Mutating a minibinder against an SRPBCC domain protein

An arginine on one of the target's beta strands was the most distinctive residue of this site, with three acidic side chains of the starting binder gathered around it. The target was an SRPBCC domain-containing protein from Chloroflexota, and the binder had 63 residues. All structures and binding effects here came from computation, not measurement.

Target sequence: MPENPVGKTKSQGWEVGVSRTLPIPENKAWQMILSALALPPEDGPESIDYRPGTSFETDDGTQGEIRSYEPGRLIRMKWQPKGSNTNTTLQIRITPAKTGTRISVHHEWLADSQHREAMRAQWARILEDLKDSIT

Starting binder: GDKLIENPHAVAIFDIIEDRPDGNFSKEDIERIKERFNPESEKILKEQLTKKQFKKLKKVLKQ

That arginine was Arg93, which faced the binder's first helix, while a short binder strand ran alongside target Ser19. Each step mutated the running best, initially the starting design. Below, mutated residues belong to the binder, and the residues they touch belong to the target.

The first step changed proline 8 to glutamine and aspartate 19 to glutamine. Pro8 had rested against Val6, Glu15 and Val16, and Asp19 had formed a salt bridge with Arg93. Scoring the pair suggested much poorer binding. No reliable bound structure emerged, so the cost of a longer polar side chain could not be separated from that of a lost charge.

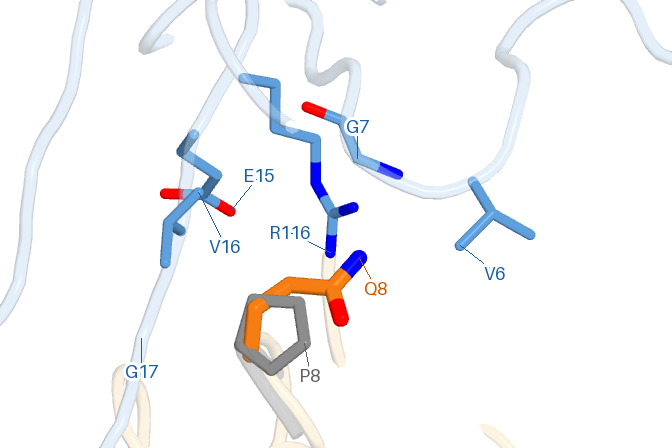
Proline 8 to glutamine near target Val6, Glu15 and Val16, with the old side chain gray, the new one orange and target residues blue. In every panel, a dashed line is a polar contact in that particular model; the text follows the consensus of the predictions, so the two can differ.

Next came isoleucine 5 to glutamine, aspartate 19 to tyrosine and arginine 32 to asparagine. Ile5 had lain against Ser19 and paired with its backbone, Asp19 had bridged to Arg93, and Arg32 had only grazed the target. When binding was modelled, the result was a large loss relative to the running best. The variant could not be placed with confidence. Isoleucine favors strands, so replacing it may have loosened the pairing.

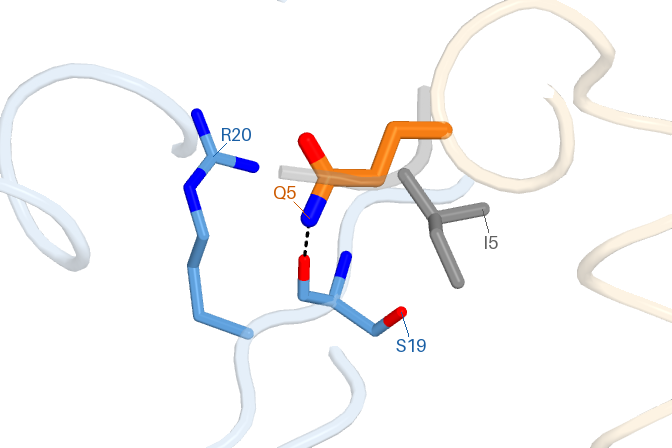
Isoleucine 5 to glutamine beside target Ser19 and Arg20.

The third step combined leucine 4 to isoleucine, glutamate 6 to serine and glutamate 35 to leucine. Leu4 had nestled against Arg20, Ala124 and Leu127. Glu6 had touched Val18 and bridged to Arg120, and Glu35 had met Thr9 and the Lys10 backbone. From what the model said, this set likely diminished binding greatly. The binding mode was unresolved, though neither serine nor leucine could supply glutamate's charge.

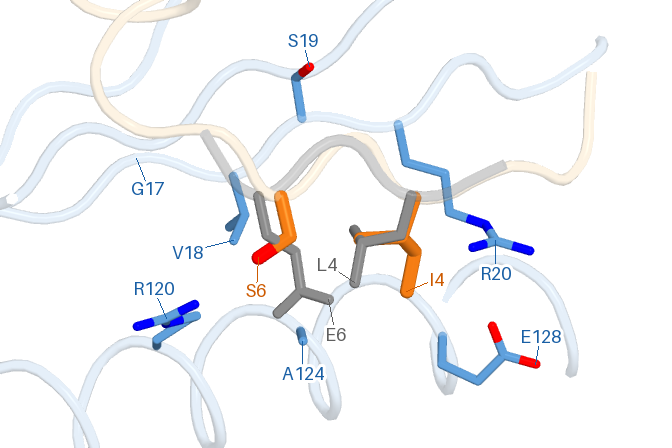
Leucine 4 to isoleucine and glutamate 6 to serine near target Val18, Arg20, Arg120 and Ala124.

Asparagine 7 to arginine was then paired with phenylalanine 14 to tryptophan. Asn7 had brushed Gly17, and Phe14 had leaned on Thr95 and Arg102. With these included, the binder was expected to underperform the running best by far. No dependable complex was obtained; the larger side chains may have crowded the sheet.

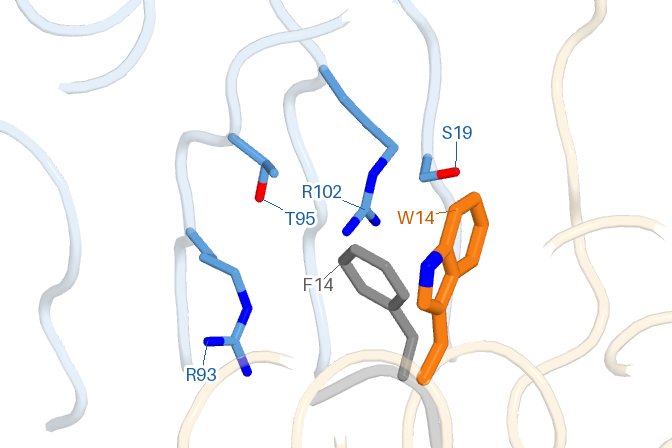
Phenylalanine 14 to tryptophan near target Thr95 and Arg102.

The fifth step changed isoleucine 5 to arginine and proline 8 to serine, residues that had contacted Ser19 and the Val6, Glu15 and Val16 patch, respectively. The predicted consequence was that binding worsened sharply. The binder's placement was uncertain. Both mutations made a nonpolar contact residue polar, one possible reason.

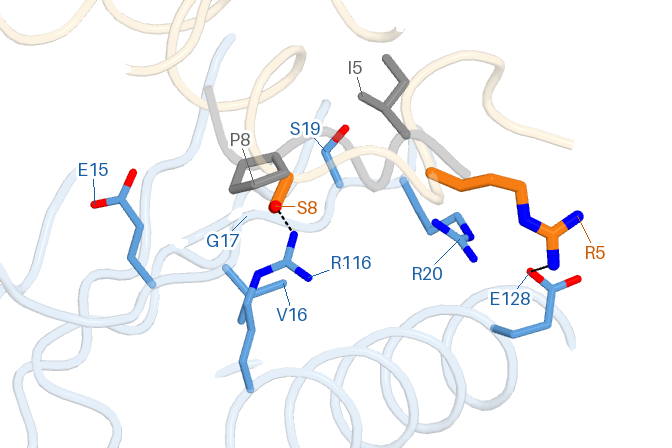
Proline 8 to serine and isoleucine 5 to arginine near target Glu15, Val16 and Ser19.

Leucine 4 to alanine and glutamate 18 to serine shortened the side chains lying on Arg20, Ala124 and Leu127 and on Arg93, respectively. As far as computed binding went, the pair was detrimental. Ala4 kept Arg20 but no longer reached the two helix residues, and Ser18 merely skimmed Thr95. Binder Asp15 also lost its hydrogen bond to Gln91. Reduced packing probably contributed.

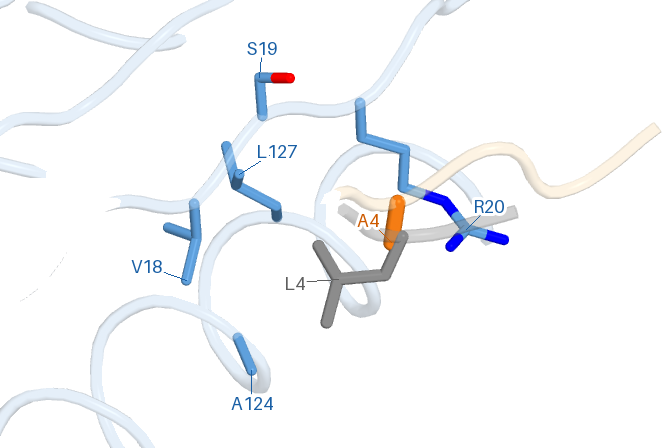
Leucine 4 to alanine near target Arg20, Ala124 and Leu127.

The seventh step brought alanine 12 to isoleucine, glutamate 18 to leucine and glutamate 35 to arginine. The old residues had touched His106, Arg93, and the loop at Thr9 and Lys10, in that order. Scoring suggested far weaker binding. There was no trustworthy structure to inspect, but removing two acids and adding a base may have suited these positively charged surroundings poorly.

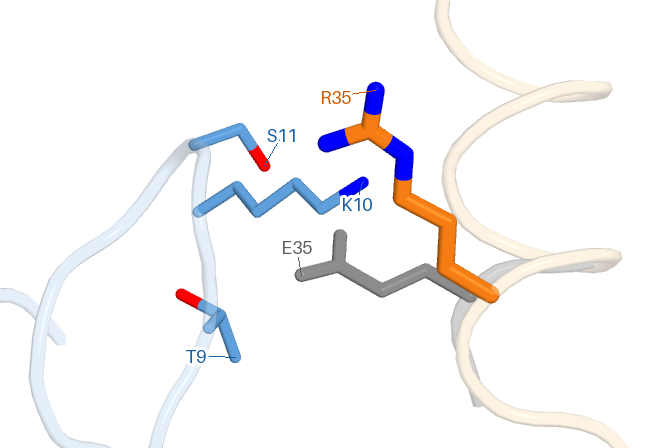
Glutamate 35 to arginine, overlaid on the earlier design's pose, near target Thr9, Lys10 and Ser11.

Leucine 4 to phenylalanine, proline 8 to isoleucine and phenylalanine 14 to tyrosine followed. Leu4 had sat by Arg20, Ala124 and Leu127, Pro8 by Val6, Glu15 and Val16, and Phe14 by Thr95 and Arg102. Binding was again modelled, and the result was a heavy loss. Every replacement was larger, which hinted at crowding, although no convincing arrangement was found to check this.

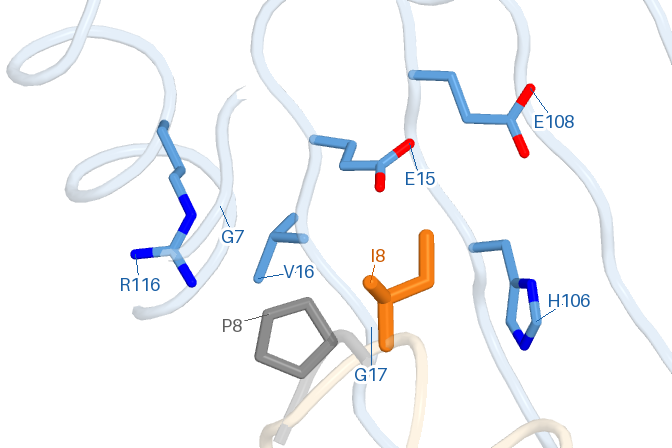
Proline 8 to isoleucine near target Glu15, Val16 and Gly17.

The ninth step made isoleucine 5 to valine, proline 8 to alanine and aspartate 15 to asparagine. Ile5 had paired with Ser19, and Pro8 had covered Val6, Glu15 and Val16. Asp15 had bonded to Gln91 and formed a salt bridge with Arg93. According to the model, the trio likely enhanced binding greatly, and it became the running best. Val5 kept the backbone pairing, Ala8 stayed on Glu15 and Val16, and neutral Asn15 hydrogen-bonded to Arg93. Binder Asn7 gained a backbone bond with Gly17, Val11 reached His106, and Gln48 moved its hydrogen bond from Arg102 to Ser19. Smaller side chains may have let the strands pair further, though no single mutation could be credited.

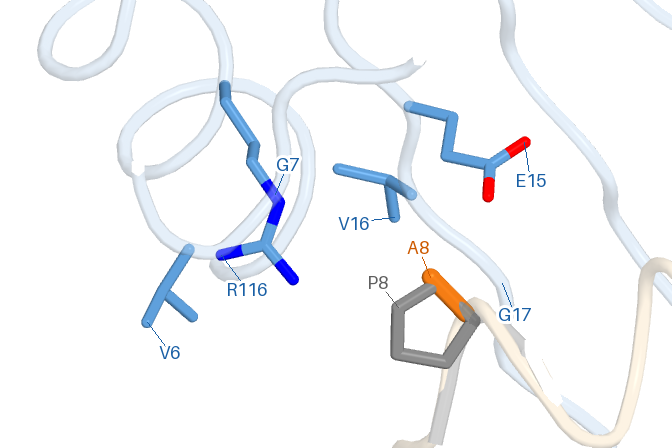
Proline 8 to alanine near target Glu15, Val16 and Gly17.

On this new background came alanine 12 to isoleucine and asparagine 15 to tryptophan. Ala12 had lightly touched Glu15 and His106, and Asn15 had bonded to Arg93. Carrying both, the binder was expected to fall far below the running best. Ile12 met His106, while Trp15 spread over Gln91, Ser104, Val105 and His106 and hydrogen-bonded to Ser104. However, binder Val11, Phe14 and Glu18 lost packing on His106, Thr95 and Arg93, respectively, as if the added bulk had displaced the helix.

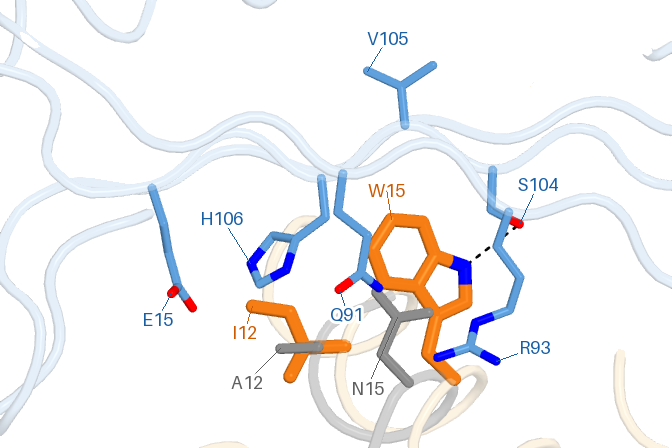
Asparagine 15 to tryptophan and alanine 12 to isoleucine near target Gln91, Arg93, Ser104 and His106.

The eleventh step changed glycine 1 to aspartate and aspartate 2 to glycine. Gly1 had grazed Thr21 and Pro23, while Asp2 had touched Thr21 and made a backbone hydrogen bond to Arg20. The computed consequence was that binding improved, and both mutations were carried forward. Asp1 made no lasting contact, and Gly2 kept the Arg20 bond. Farther away, binder Ala12 settled on His106, Asp19 bridged to Arg76, and Glu35 bonded to Ser11. The local contacts did not explain the gain.

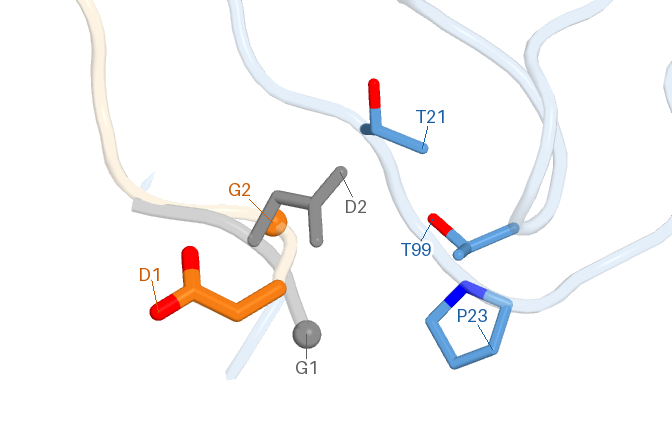
Aspartate 2 to glycine and glycine 1 to aspartate near target Thr21 and Pro23.

Next were asparagine 7 to serine, glutamate 18 to aspartate and arginine 32 to lysine. Asn7 had paired with Gly17, Glu18 had lain across Arg93 and Thr95, and Arg32 had brushed Ser11. For predicted binding, the set was strongly detrimental. Ser7 and Lys32 preserved the old contacts, and Asp18 added a hydrogen bond to Thr95 and a salt bridge with Arg102. Yet binder Phe14, Asn15 and Asp19 lost their contacts with Thr95, Gln91 and Arg76, respectively. The shorter acid may have pulled the helix out of position.

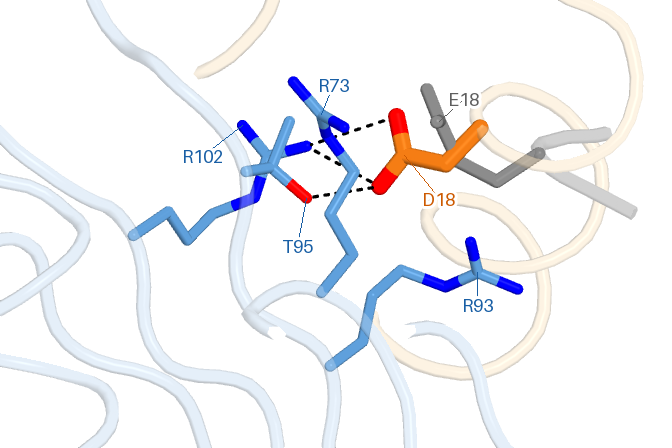
Glutamate 18 to aspartate near target Arg93, Thr95 and Arg102.

The thirteenth step combined glutamate 6 to glycine, alanine 12 to glycine and glutamine 48 to methionine. Glu6 had engaged Val18 and Arg120, Ala12 had touched His106, and Gln48 had bonded to Ser19 while resting on Arg102. Scoring suggested much poorer binding. Both glycines hardly met the target, and Met48 retained only the Arg102 packing. The missing salt bridge and hydrogen bond probably mattered, as might glycine's added flexibility.

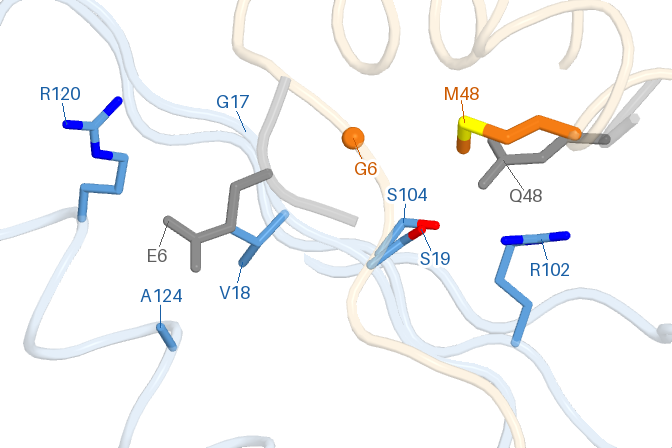
Glutamate 6 to glycine and glutamine 48 to methionine near target Val18, Ser19, Arg102 and Arg120.

Valine 5 to glutamate and phenylalanine 14 to leucine altered the residue paired with Ser19 and the ring against Thr95 and Arg102. The modelled result for binding was a large loss relative to the running best. With no credible complex, a less favorable strand residue and the missing aromatic ring both remained possible causes.

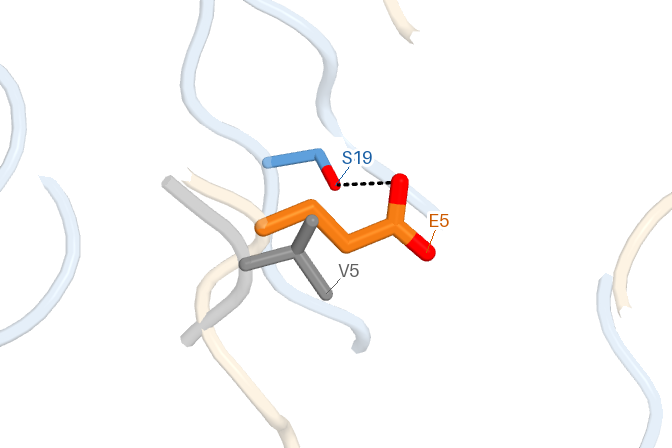
Valine 5 to glutamate beside target Ser19.

Glutamate 18 to aspartate returned, now with asparagine 38 to serine. Glu18 had covered Arg93 and Thr95, whereas Asn38 had no regular partner. From what the model said, the pair likely diminished binding severely. Ser38 only grazed Glu3. Asp18 again bonded to Thr95 and Arg102, and again the binder's links to Gln91 and Arg76 disappeared, this time along with the bond from Gln48 to Ser19. The repetition cast suspicion on Asp18, though it was never tested alone.

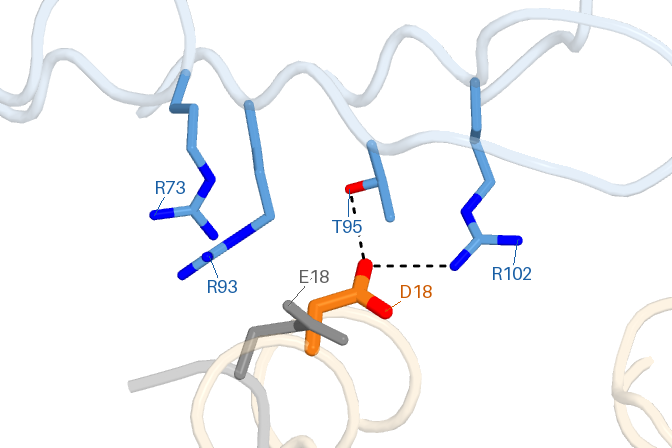
Glutamate 18 to aspartate among target Arg73, Arg93, Thr95 and Arg102.

The sixteenth step changed glycine 2 to aspartate and alanine 8 to aspartate. Gly2 had bonded to Arg20 through the backbone, and Ala8 had sat on Glu15 and Val16. With both included, the binder was predicted to trail the running best by a wide margin. Asp2 kept its bond. Asp8 added a salt bridge with Arg116 and a hydrogen bond to the Gly17 backbone, while binder Asp19 lost Arg76. Confining a charge beside the acidic Glu15 may have cost more than the new bonds repaid.

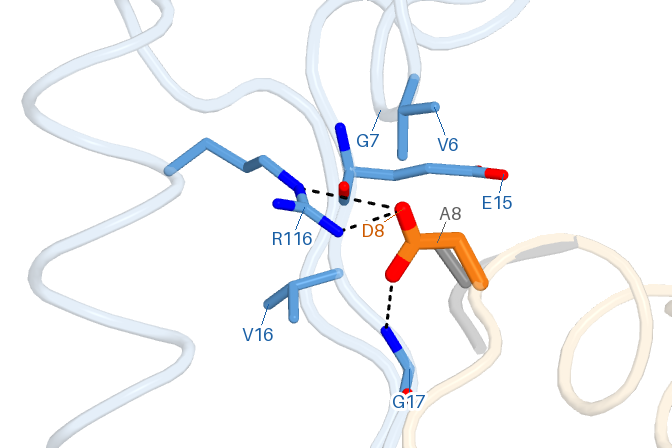
Alanine 8 to aspartate near target Glu15, Val16, Gly17 and Arg116.

Lysine 3 to glutamate, valine 11 to methionine and glutamine 48 to leucine came next. Lys3 had skimmed Ser19 and Arg20, Val11 had fitted against Gly17, Val18 and His106, and Gln48 had engaged Ser19 and Arg102. The predicted consequence was that binding worsened greatly. Glu3 remained peripheral, Met11 traded Val18 for Ser104, and Leu48 touched Arg102 but could not bond to Ser19. Binder Glu35 also lost Ser11. As with methionine, a nonpolar residue at 48 may have left Ser19 without a useful partner.

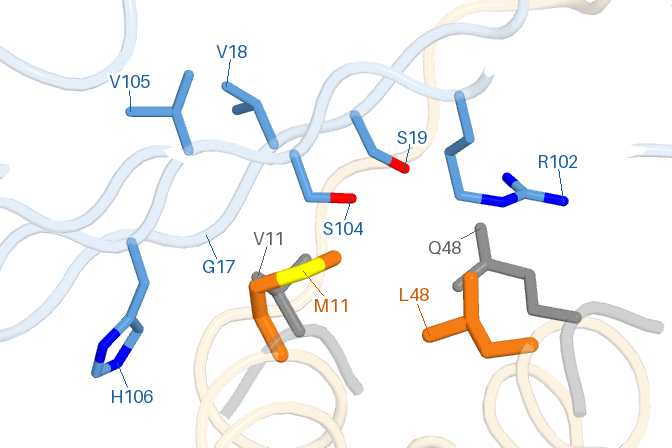
Valine 11 to methionine and glutamine 48 to leucine near target Val18, Ser19, Arg102, Ser104 and His106.

The overall best was the design from the eleventh step, carrying Asp1, Gly2, Val5, Ala8 and Asn15. It was predicted to bind far better than the start, with a confidently modelled interface.

Final binder: DGKLVENAHAVAIFNIIEDRPDGNFSKEDIERIKERFNPESEKILKEQLTKKQFKKLKKVLKQ

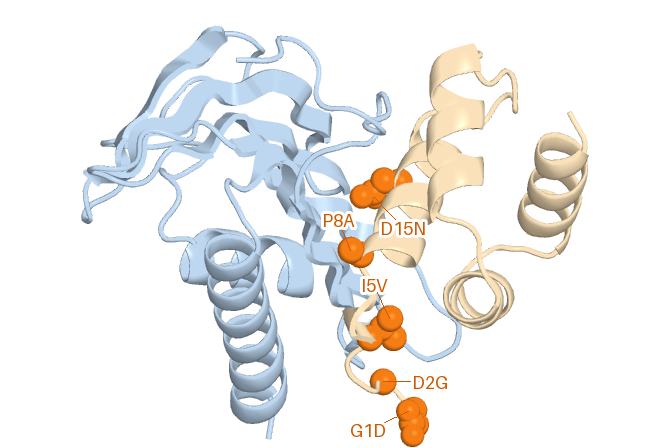
The final complex, with the target pale blue, the binder pale orange and side chains differing from the start as orange spheres.

Since mutations always came in groups, preferences at single positions remained inferences. The predictions favored a binder that extended the target's sheet, with a beta-branched residue at 5 and Asn7 pairing through their backbones with target Ser19 and Gly17. Beside them, binder Leu4 reached target Ala124 and Leu127, and binder Glu6 supplied a negative charge for target Arg120.

Along the binder's first helix, they favored compact nonpolar residues at 8, 11 and 12 against target Val16, Gly17 and His106, and phenylalanine at 14 against target Thr95 and Arg102. Around target Arg93, the preferred set was a neutral amide at 15, the longer acid at 18 and aspartate at 19. Binder Gln48 offered a hydrogen bond to target Ser19, while binder Glu35 and Arg36 met target Ser11 and Glu15.

The predictions argued against bulk beneath the helix, polar or charged replacements at 5 and 8, and trimming the side chains at 4, 6 and 18. A new salt bridge did not by itself signal better predicted binding, especially when established contacts were lost elsewhere.